Q: The target is a DUF977 family protein from Enterobacteriaceae: MEQSLKKRILKYIRIMQPVKLSTLLSDLNIDRESYYAATLFLRQERKIIQAGRFGIFAGDEAYMEWRAKHGRQINNNVP

The starting design is a 71-residue minibinder: SPPLSPKERQEIIEMAIRIFKLFLKENADKNLSFETLVTNFKSILDILYGEVGQPNEVSEQEIKNIVKEVL

Modelled complex:
């Protein structure tokens, strides 16, 4: 009957990646603690990748594809 | 980065405990071993310390003690 929070979060990330945590929490109307509790196993299984300032991705493959497409722009930015 | 103050460390541990209790509630129907519970609490601490750019410095023994107290 009720869709689990874990599934809602993963579905959201697949659609919105790359996405900041603050945006995700606001859009889903959940708090940070609920997010971490619901996604702990997903992070351990690498089904969710939190890539620092780049945002959150739905797994290694999605993150690596994004990095390959945007890697030259990122690598060419000097401090 | 400078190391965390005792207050900041305690705030991280308290947040980790709140997250852990929610995790336990969501998994109350599972027969999770003590070692699995310790591993999951450590993972929560690793996440929270990572957010502030610090290595997780909470000892394995302190982690075990906290898990026992929560249970």
């Amino acid at each position: 009957m009720e869709q689990s929070l874990k599934k809602r979060i993963l579905k959201y990330i697949r659609i919105m990646q790359p996405v900041k945590l603050s945006t995700l929490l606001s859009d889903l109307n959940i708090d940070r603690e609920s997010y971490y509790a619901a996604t702990l196993f997903l992070r351990q299984e690498r089904k969710i990748i939190q890539a620092g300032r780049f945002g959150i991705f739905a797994g290694d493959e999605a993150y690596m594809e994004w990095r390959a497409k945007h890697g030259r722009q990122i690598n060419n930015n000097v401090p | 980065s400078p190391p965390l103050s005792p207050k900041e460390r305690q705030e991280i541990i308290e947040m980790a405990i709140r997250i852990f209790k929610l995790f336990l509630k969501e998994n109350a129907d599972k027969n999770l071993s003590f070692e699995t519970l310790v591993t999951n609490f450590k993972s929560i601490l690793d996440i929270l310390y990572g957010e502030v750019g610090q290595p997780n410095e909470v000892s394995e023994q302190e982690i075990k003690n906290i898990v026992k107290e929560v249970l």

How does it sit on the target?

A: Every structure and outcome here is a prediction, and none rests on a binding measurement. Two binder helices lie against a helical stretch of the target. From helix 1, M15, R18, I19 and L22 gather around target E33, while F23 meets target A37, L40 and F41. From helix 2, I44, I47 and L48 cover target Y36 and L40, N40 and S43 hydrogen-bond to target Q44, and E51 reaches target R32 and Y36.

Q: The first design changes binder L to R at position 22 and F to V at position 23. L22 touches target E33, and F23 covers target A37, L40 and F41. What happens?

A: It is predicted to bind worse, with no reliable placement. Valine may be too small for that hydrophobic patch, though the arginine could also contribute.

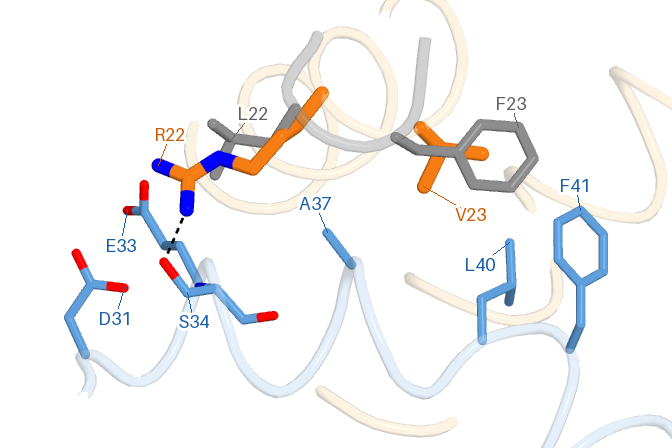
Changes at positions 22 and 23 near target E33, A37 and F41, with old side chains gray, new ones orange and target residues blue. Dashes in these pictures mark polar contacts in a single prediction; the text goes by what most predictions agree on, which may be fewer bonds.

Q: What about L to F at position 22, beside target E33, with E to D at position 26, which grazes target A37 and A38?

A: The predicted loss is large. The binder's placement is uncertain, so contacts cannot explain it.

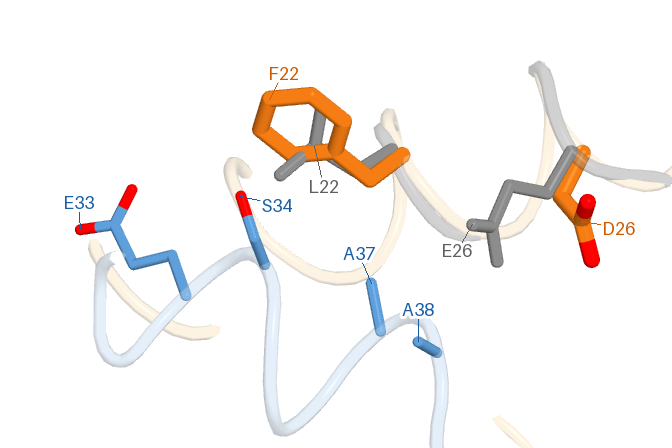
F22 and D26 overlaid on the earlier pose, near target E33, S34, A37 and A38.

Q: Binder I19 rests against target E33, Y36 and A37. How does I to T at position 19 fare?

A: It is expected to be a much weaker binder, and no dependable pose emerges. Threonine is smaller and more polar, so it probably suits the target's tyrosine ring and alanine less well.

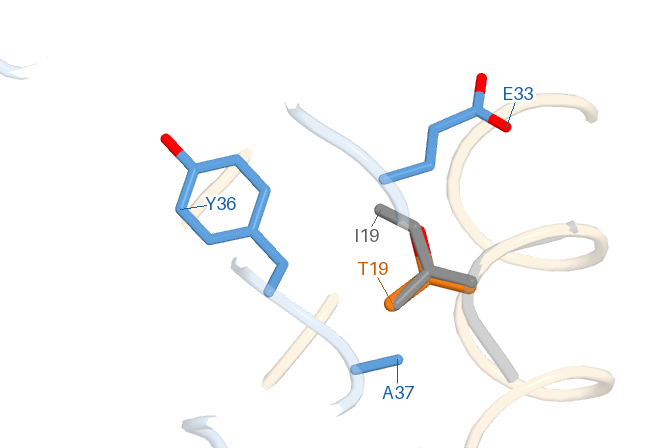
T19 overlaid on the earlier pose, beside target E33, Y36 and A37.

Q: Next come R to M at position 18, I to M at 44, I to Y at 47 and L to M at 48. R18 forms a salt bridge with target E33, and the others cover target Y36, L40 and R43.

A: The modelled interface deteriorates sharply, leaving no clear pose. Removing the charge pair or reshaping helix 2's surface could each be responsible.

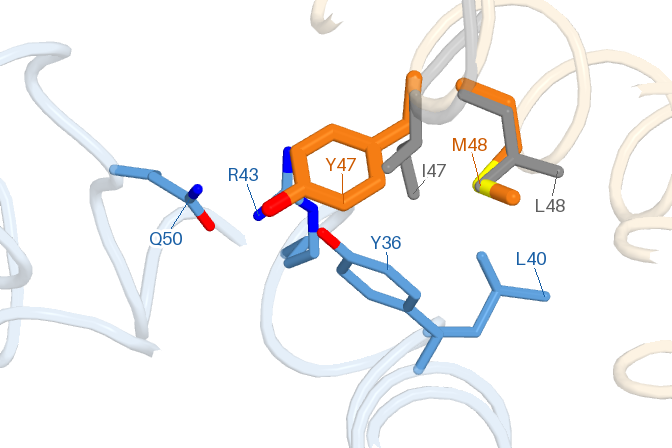
Y47 and M48 overlaid on the earlier pose, near target Y36, L40 and R43.

Q: And I to K at position 19 with I to R at 47? Both isoleucines touch target Y36.

A: This is predicted to weaken binding greatly. The placement is unresolved, but burying charges beside that ring is plausibly costly.

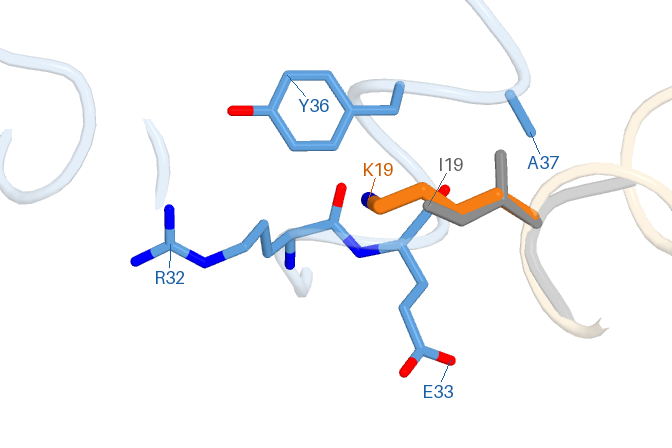
K19 overlaid on the earlier pose, near target R32, E33 and Y36.

Q: What of G to A at position 50, a helix 2 site without lasting target contact?

A: It is predicted to bind better and replaces the start as the incumbent, the design that further changes build on. A50 also makes no consistent contact, while binder I47 shifts from target R43 to Q50. Alanine favors helices more than glycine does, so it may steady helix 2.

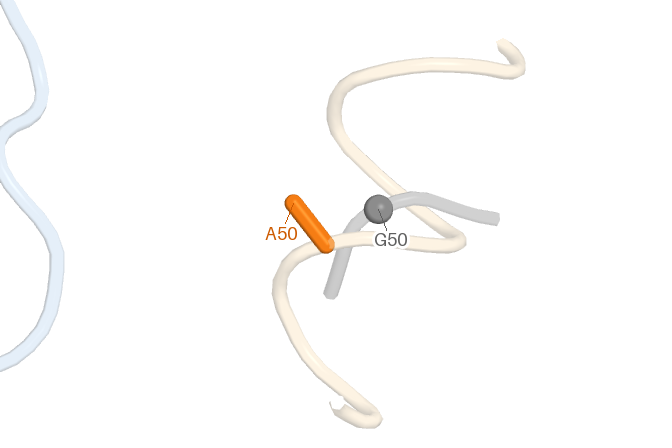
G to A at position 50, with no target residue near enough to draw.

Q: Now take L to F at position 22, F to V at 23, L to M at 32 and E to R at 51. In the incumbent, L22 touches target S34 and A37, F23 and loop residue L32 meet target F41, and E51 pairs with target R32.

A: A large predicted loss follows, without a trustworthy pose. R51 might repel target R32, but its effect is not isolated.

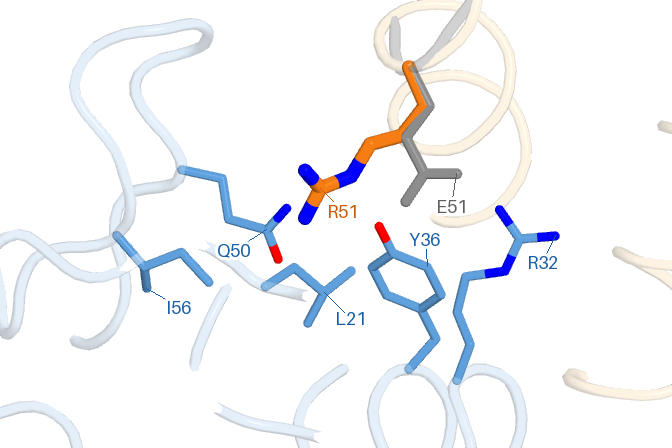
R51 overlaid on the earlier pose, near target R32 and Y36.

Q: How about N to L at position 27, which brushes target F41 from helix 1, and E to F at 51, which bonds to target R32 and Y36?

A: The design is predicted to bind far worse. Its contacts are uncertain, though phenylalanine can supply neither glutamate's salt bridge nor its hydrogen bond.

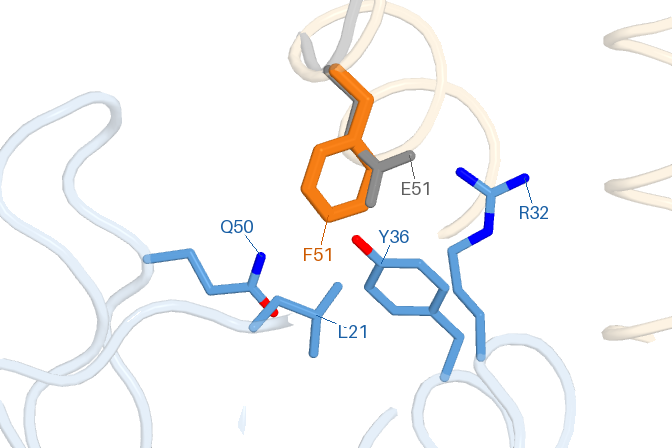
F51 overlaid on the earlier pose, near target L21, R32 and Y36.

Q: Suppose the changes are R to Y at position 18, L to N at 22, F to L at 23 and E to Y at 51. The old residues' contacts run from target R32 to F41.

A: The modelled interface deteriorates greatly, and the binder has no settled position. Both salt-bridging side chains are gone, which is a likely contributor.

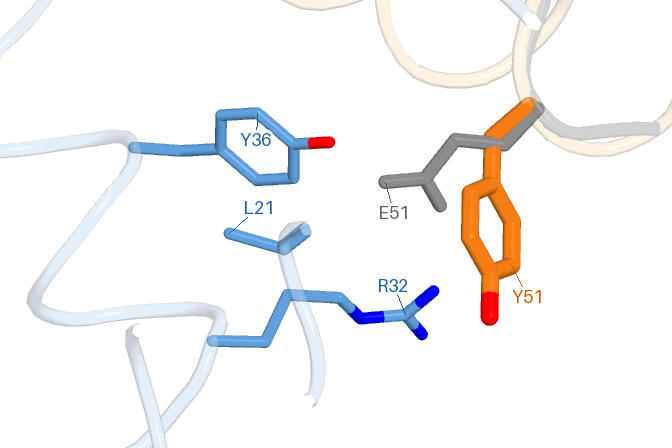
Y51 overlaid on the earlier pose, near target R32 and Y36.

Q: With A50 present, what does I to T at position 19 do? The isoleucine still contacts target E33, Y36 and A37.

A: Again the predicted loss is large and the pose unreliable. A50 apparently cannot make up for the smaller hydrophobic side chain.

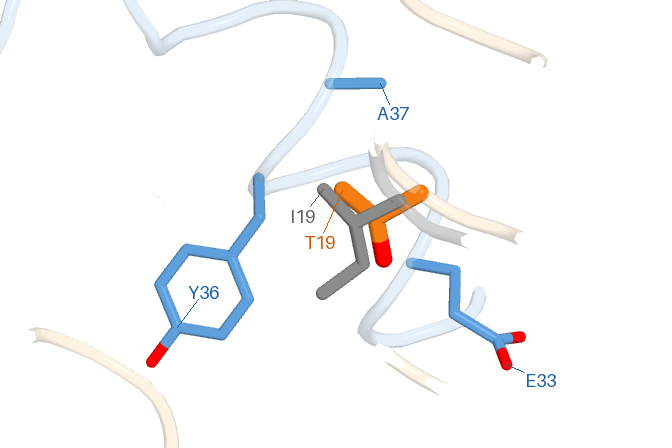
I to T at position 19, beside target E33, Y36 and A37.

Q: And E to A at position 51 alone? The glutamate has a salt bridge to target R32, and both leans on and hydrogen-bonds to target Y36.

A: This is expected to be a far weaker binder, with no convincing placement. The single change isolates E51, suggesting that its contacts anchor helix 2.

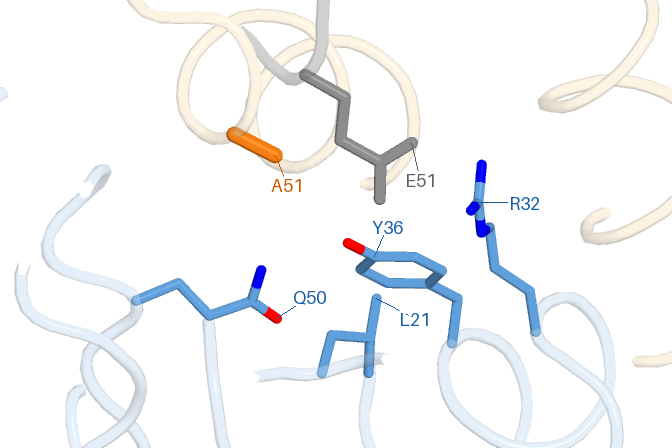
E to A at position 51, near target R32 and Y36.

Q: Another design has L to F at position 22, F to H at 23, I to E at 44 and E to D at 51. Their target partners include A37, F41, L40 and R32, respectively.

A: It is predicted to bind much worse, and its contacts cannot be assigned. Aspartate may be too short to replace E51, and a charge beside target L40 may also hurt.

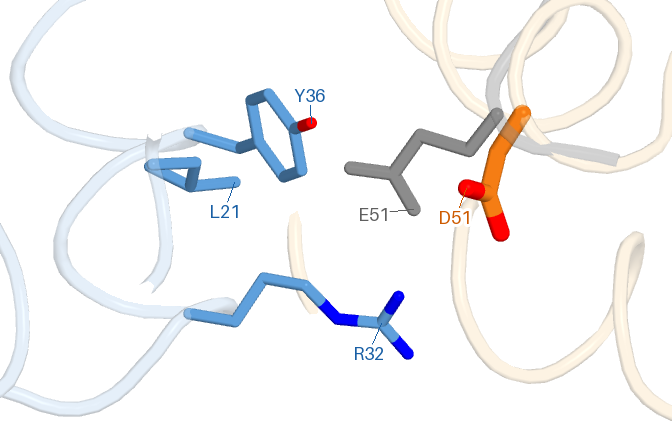
D51 overlaid on the earlier pose, near target R32 and Y36.

Q: What about R to K at position 18 and E to S at 51, the partners of target E33 and R32?

A: Together they are predicted to weaken binding severely, with no firm pose. Lysine keeps the positive charge, so losing E51 is the likelier cause, given the alanine result.

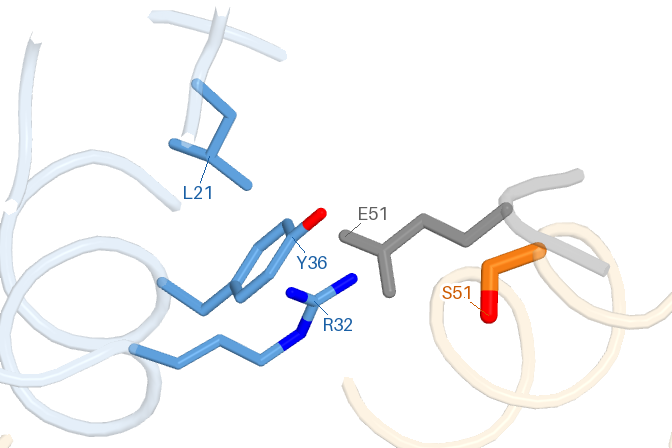
E to S at position 51, near target L21, R32 and Y36.

Q: Next is L to I at position 22 with E to L at 26. L22 touches target S34 and A37, and E26 skims target A37 and A38.

A: The modelled interface improves, making this the incumbent. I22 contacts target E33, S34 and A37, L26 lies against target E2, A37 and A38, and binder I47 returns from target Q50 to R43. Leucine probably covers the alanines better and removes a negative charge near target E2, although I22 may share the credit.

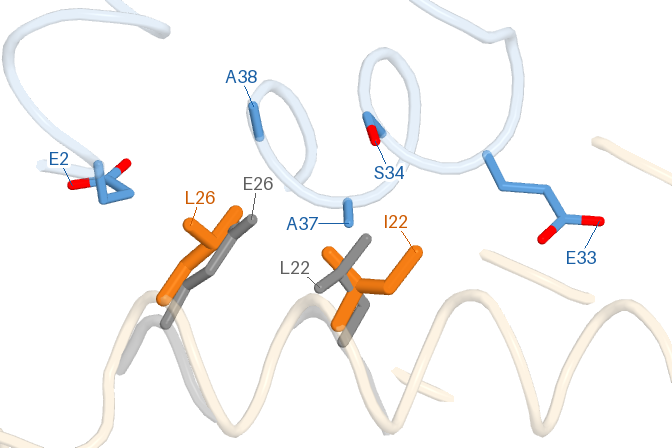
L to I at position 22 and E to L at 26, near target E2, E33, A37 and A38.

Q: Consider I to T at position 19, L to E at 32, N to R at 40 and S to D at 43. I19 touches target E33, Y36 and A37, L32 meets target F41, N40 hydrogen-bonds to target Q44, and S43 grazes target L40 and Q44.

A: The result is a predicted loss. T19 keeps the same neighbors, presumably filling the space less well. E32 leaves target F41, R40 meets it, and D43 hydrogen-bonds to target Q44. Binder E51 gains a hydrogen bond to target Q50 but loses its bridge to target R32, which may be part of the cost.

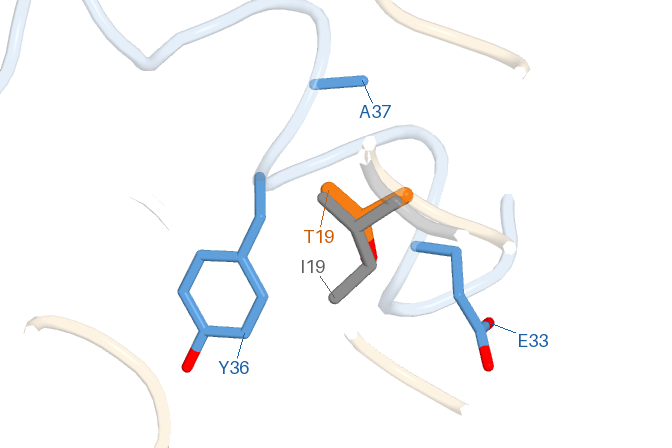
I to T at position 19, with target E33, Y36 and A37.

Q: What follows from L to M at position 26, S to D at 43, I to A at 47 and I to K at 63? L26 touches target E2, A37 and A38, S43 grazes target L40 and Q44, and I47 meets target Y36 and R43. I63, in helix 3, has no regular target partner.

A: This is expected to be a stronger binder and becomes the incumbent. M26 keeps leucine's partners, D43 forms a salt bridge with target R43, and A47 still touches target Y36. K63 stays out of the interface, and binder L32 loosens from target F41. The new charge pair is a plausible reason, but no change is isolated.

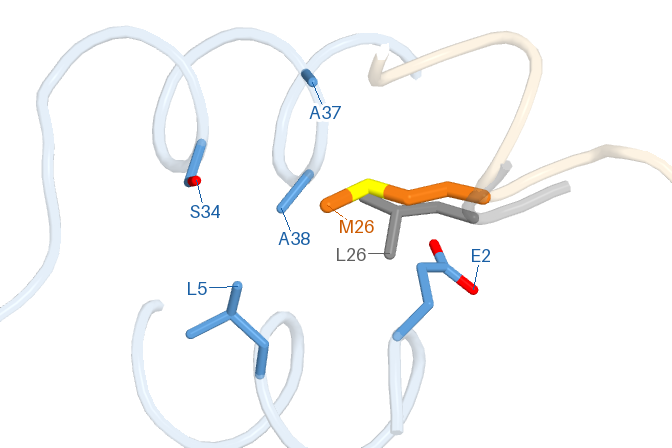
L to M at position 26, near target E2, A37 and A38.

Q: And M to E at position 26 with D to S at 43? M26 lies against target E2, A37 and A38, while D43 pairs with target R43.

A: That is predicted to weaken binding. E26 sits close to the like-charged target E2, S43 touches target Q44 in place of the salt bridge, and binder F23 loses target A37. Repulsion and the missing bridge could both matter.

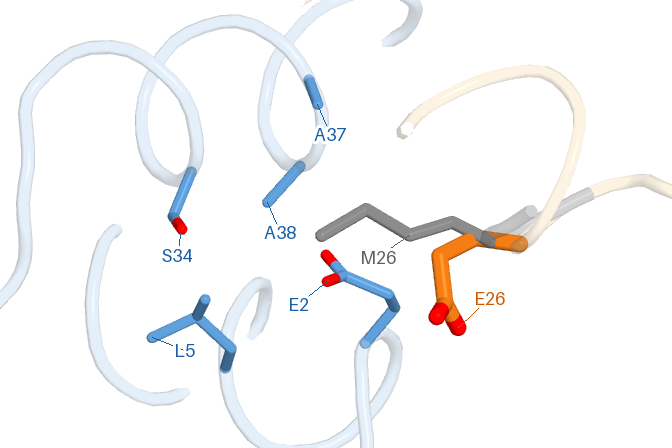
M to E at position 26, near target E2, A37 and A38.

Q: How about R to Y at position 18, F to L at 23, L to F at 32 and E to R at 51? R18 and E51 pair with target E33 and R32, while F23 covers target F41 and L32 brushes it.

A: The predicted loss is large, with no credible placement. Replacing E51 may be enough to explain it, though the other changes could add to it.

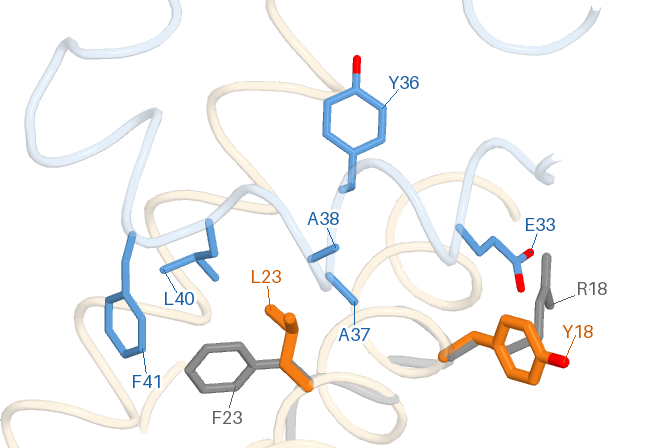
Y18 and L23 overlaid on the earlier pose, near target E33, A37, L40 and F41.

Q: Which design is best overall?

A: The incumbent, which is predicted to bind far better than the start and has a confidently modelled interface. It carries L to I at position 22, E to M at 26, S to D at 43, I to A at 47, G to A at 50 and I to K at 63.

Its sequence is: SPPLSPKERQEIIEMAIRIFKIFLKMNADKNLSFETLVTNFKDILDALYAEVGQPNEVSEQEKKNIVKEVL

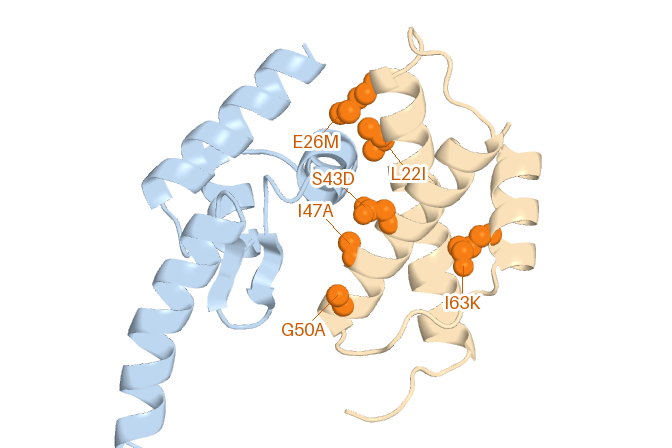
The final complex, with the target pale blue, the binder pale orange and side chains that differ from the start as orange spheres.

Q: So what does this target want from a binder?

A: The predictions favor a hydrophobic center, with binder I19, I22, F23, I44, A47 and L48 covering target Y36, A37, L40 and F41. Around it they favor complementary polar groups: binder R18 for target E33, D43 for target R43, N40 for target Q44, and E51 for target R32 and Y36. Leucine or methionine at position 26 suits the target's A37 and A38.

The clearest evidence, from single changes, supports isoleucine at 19, glutamate at 51 and helix-favoring alanine at 50. The other preferences rest on contacts and combined changes. The predictions argue against making position 19 polar, replacing E51 or putting an acid at 26 near target E2, and more tentatively against replacing F23.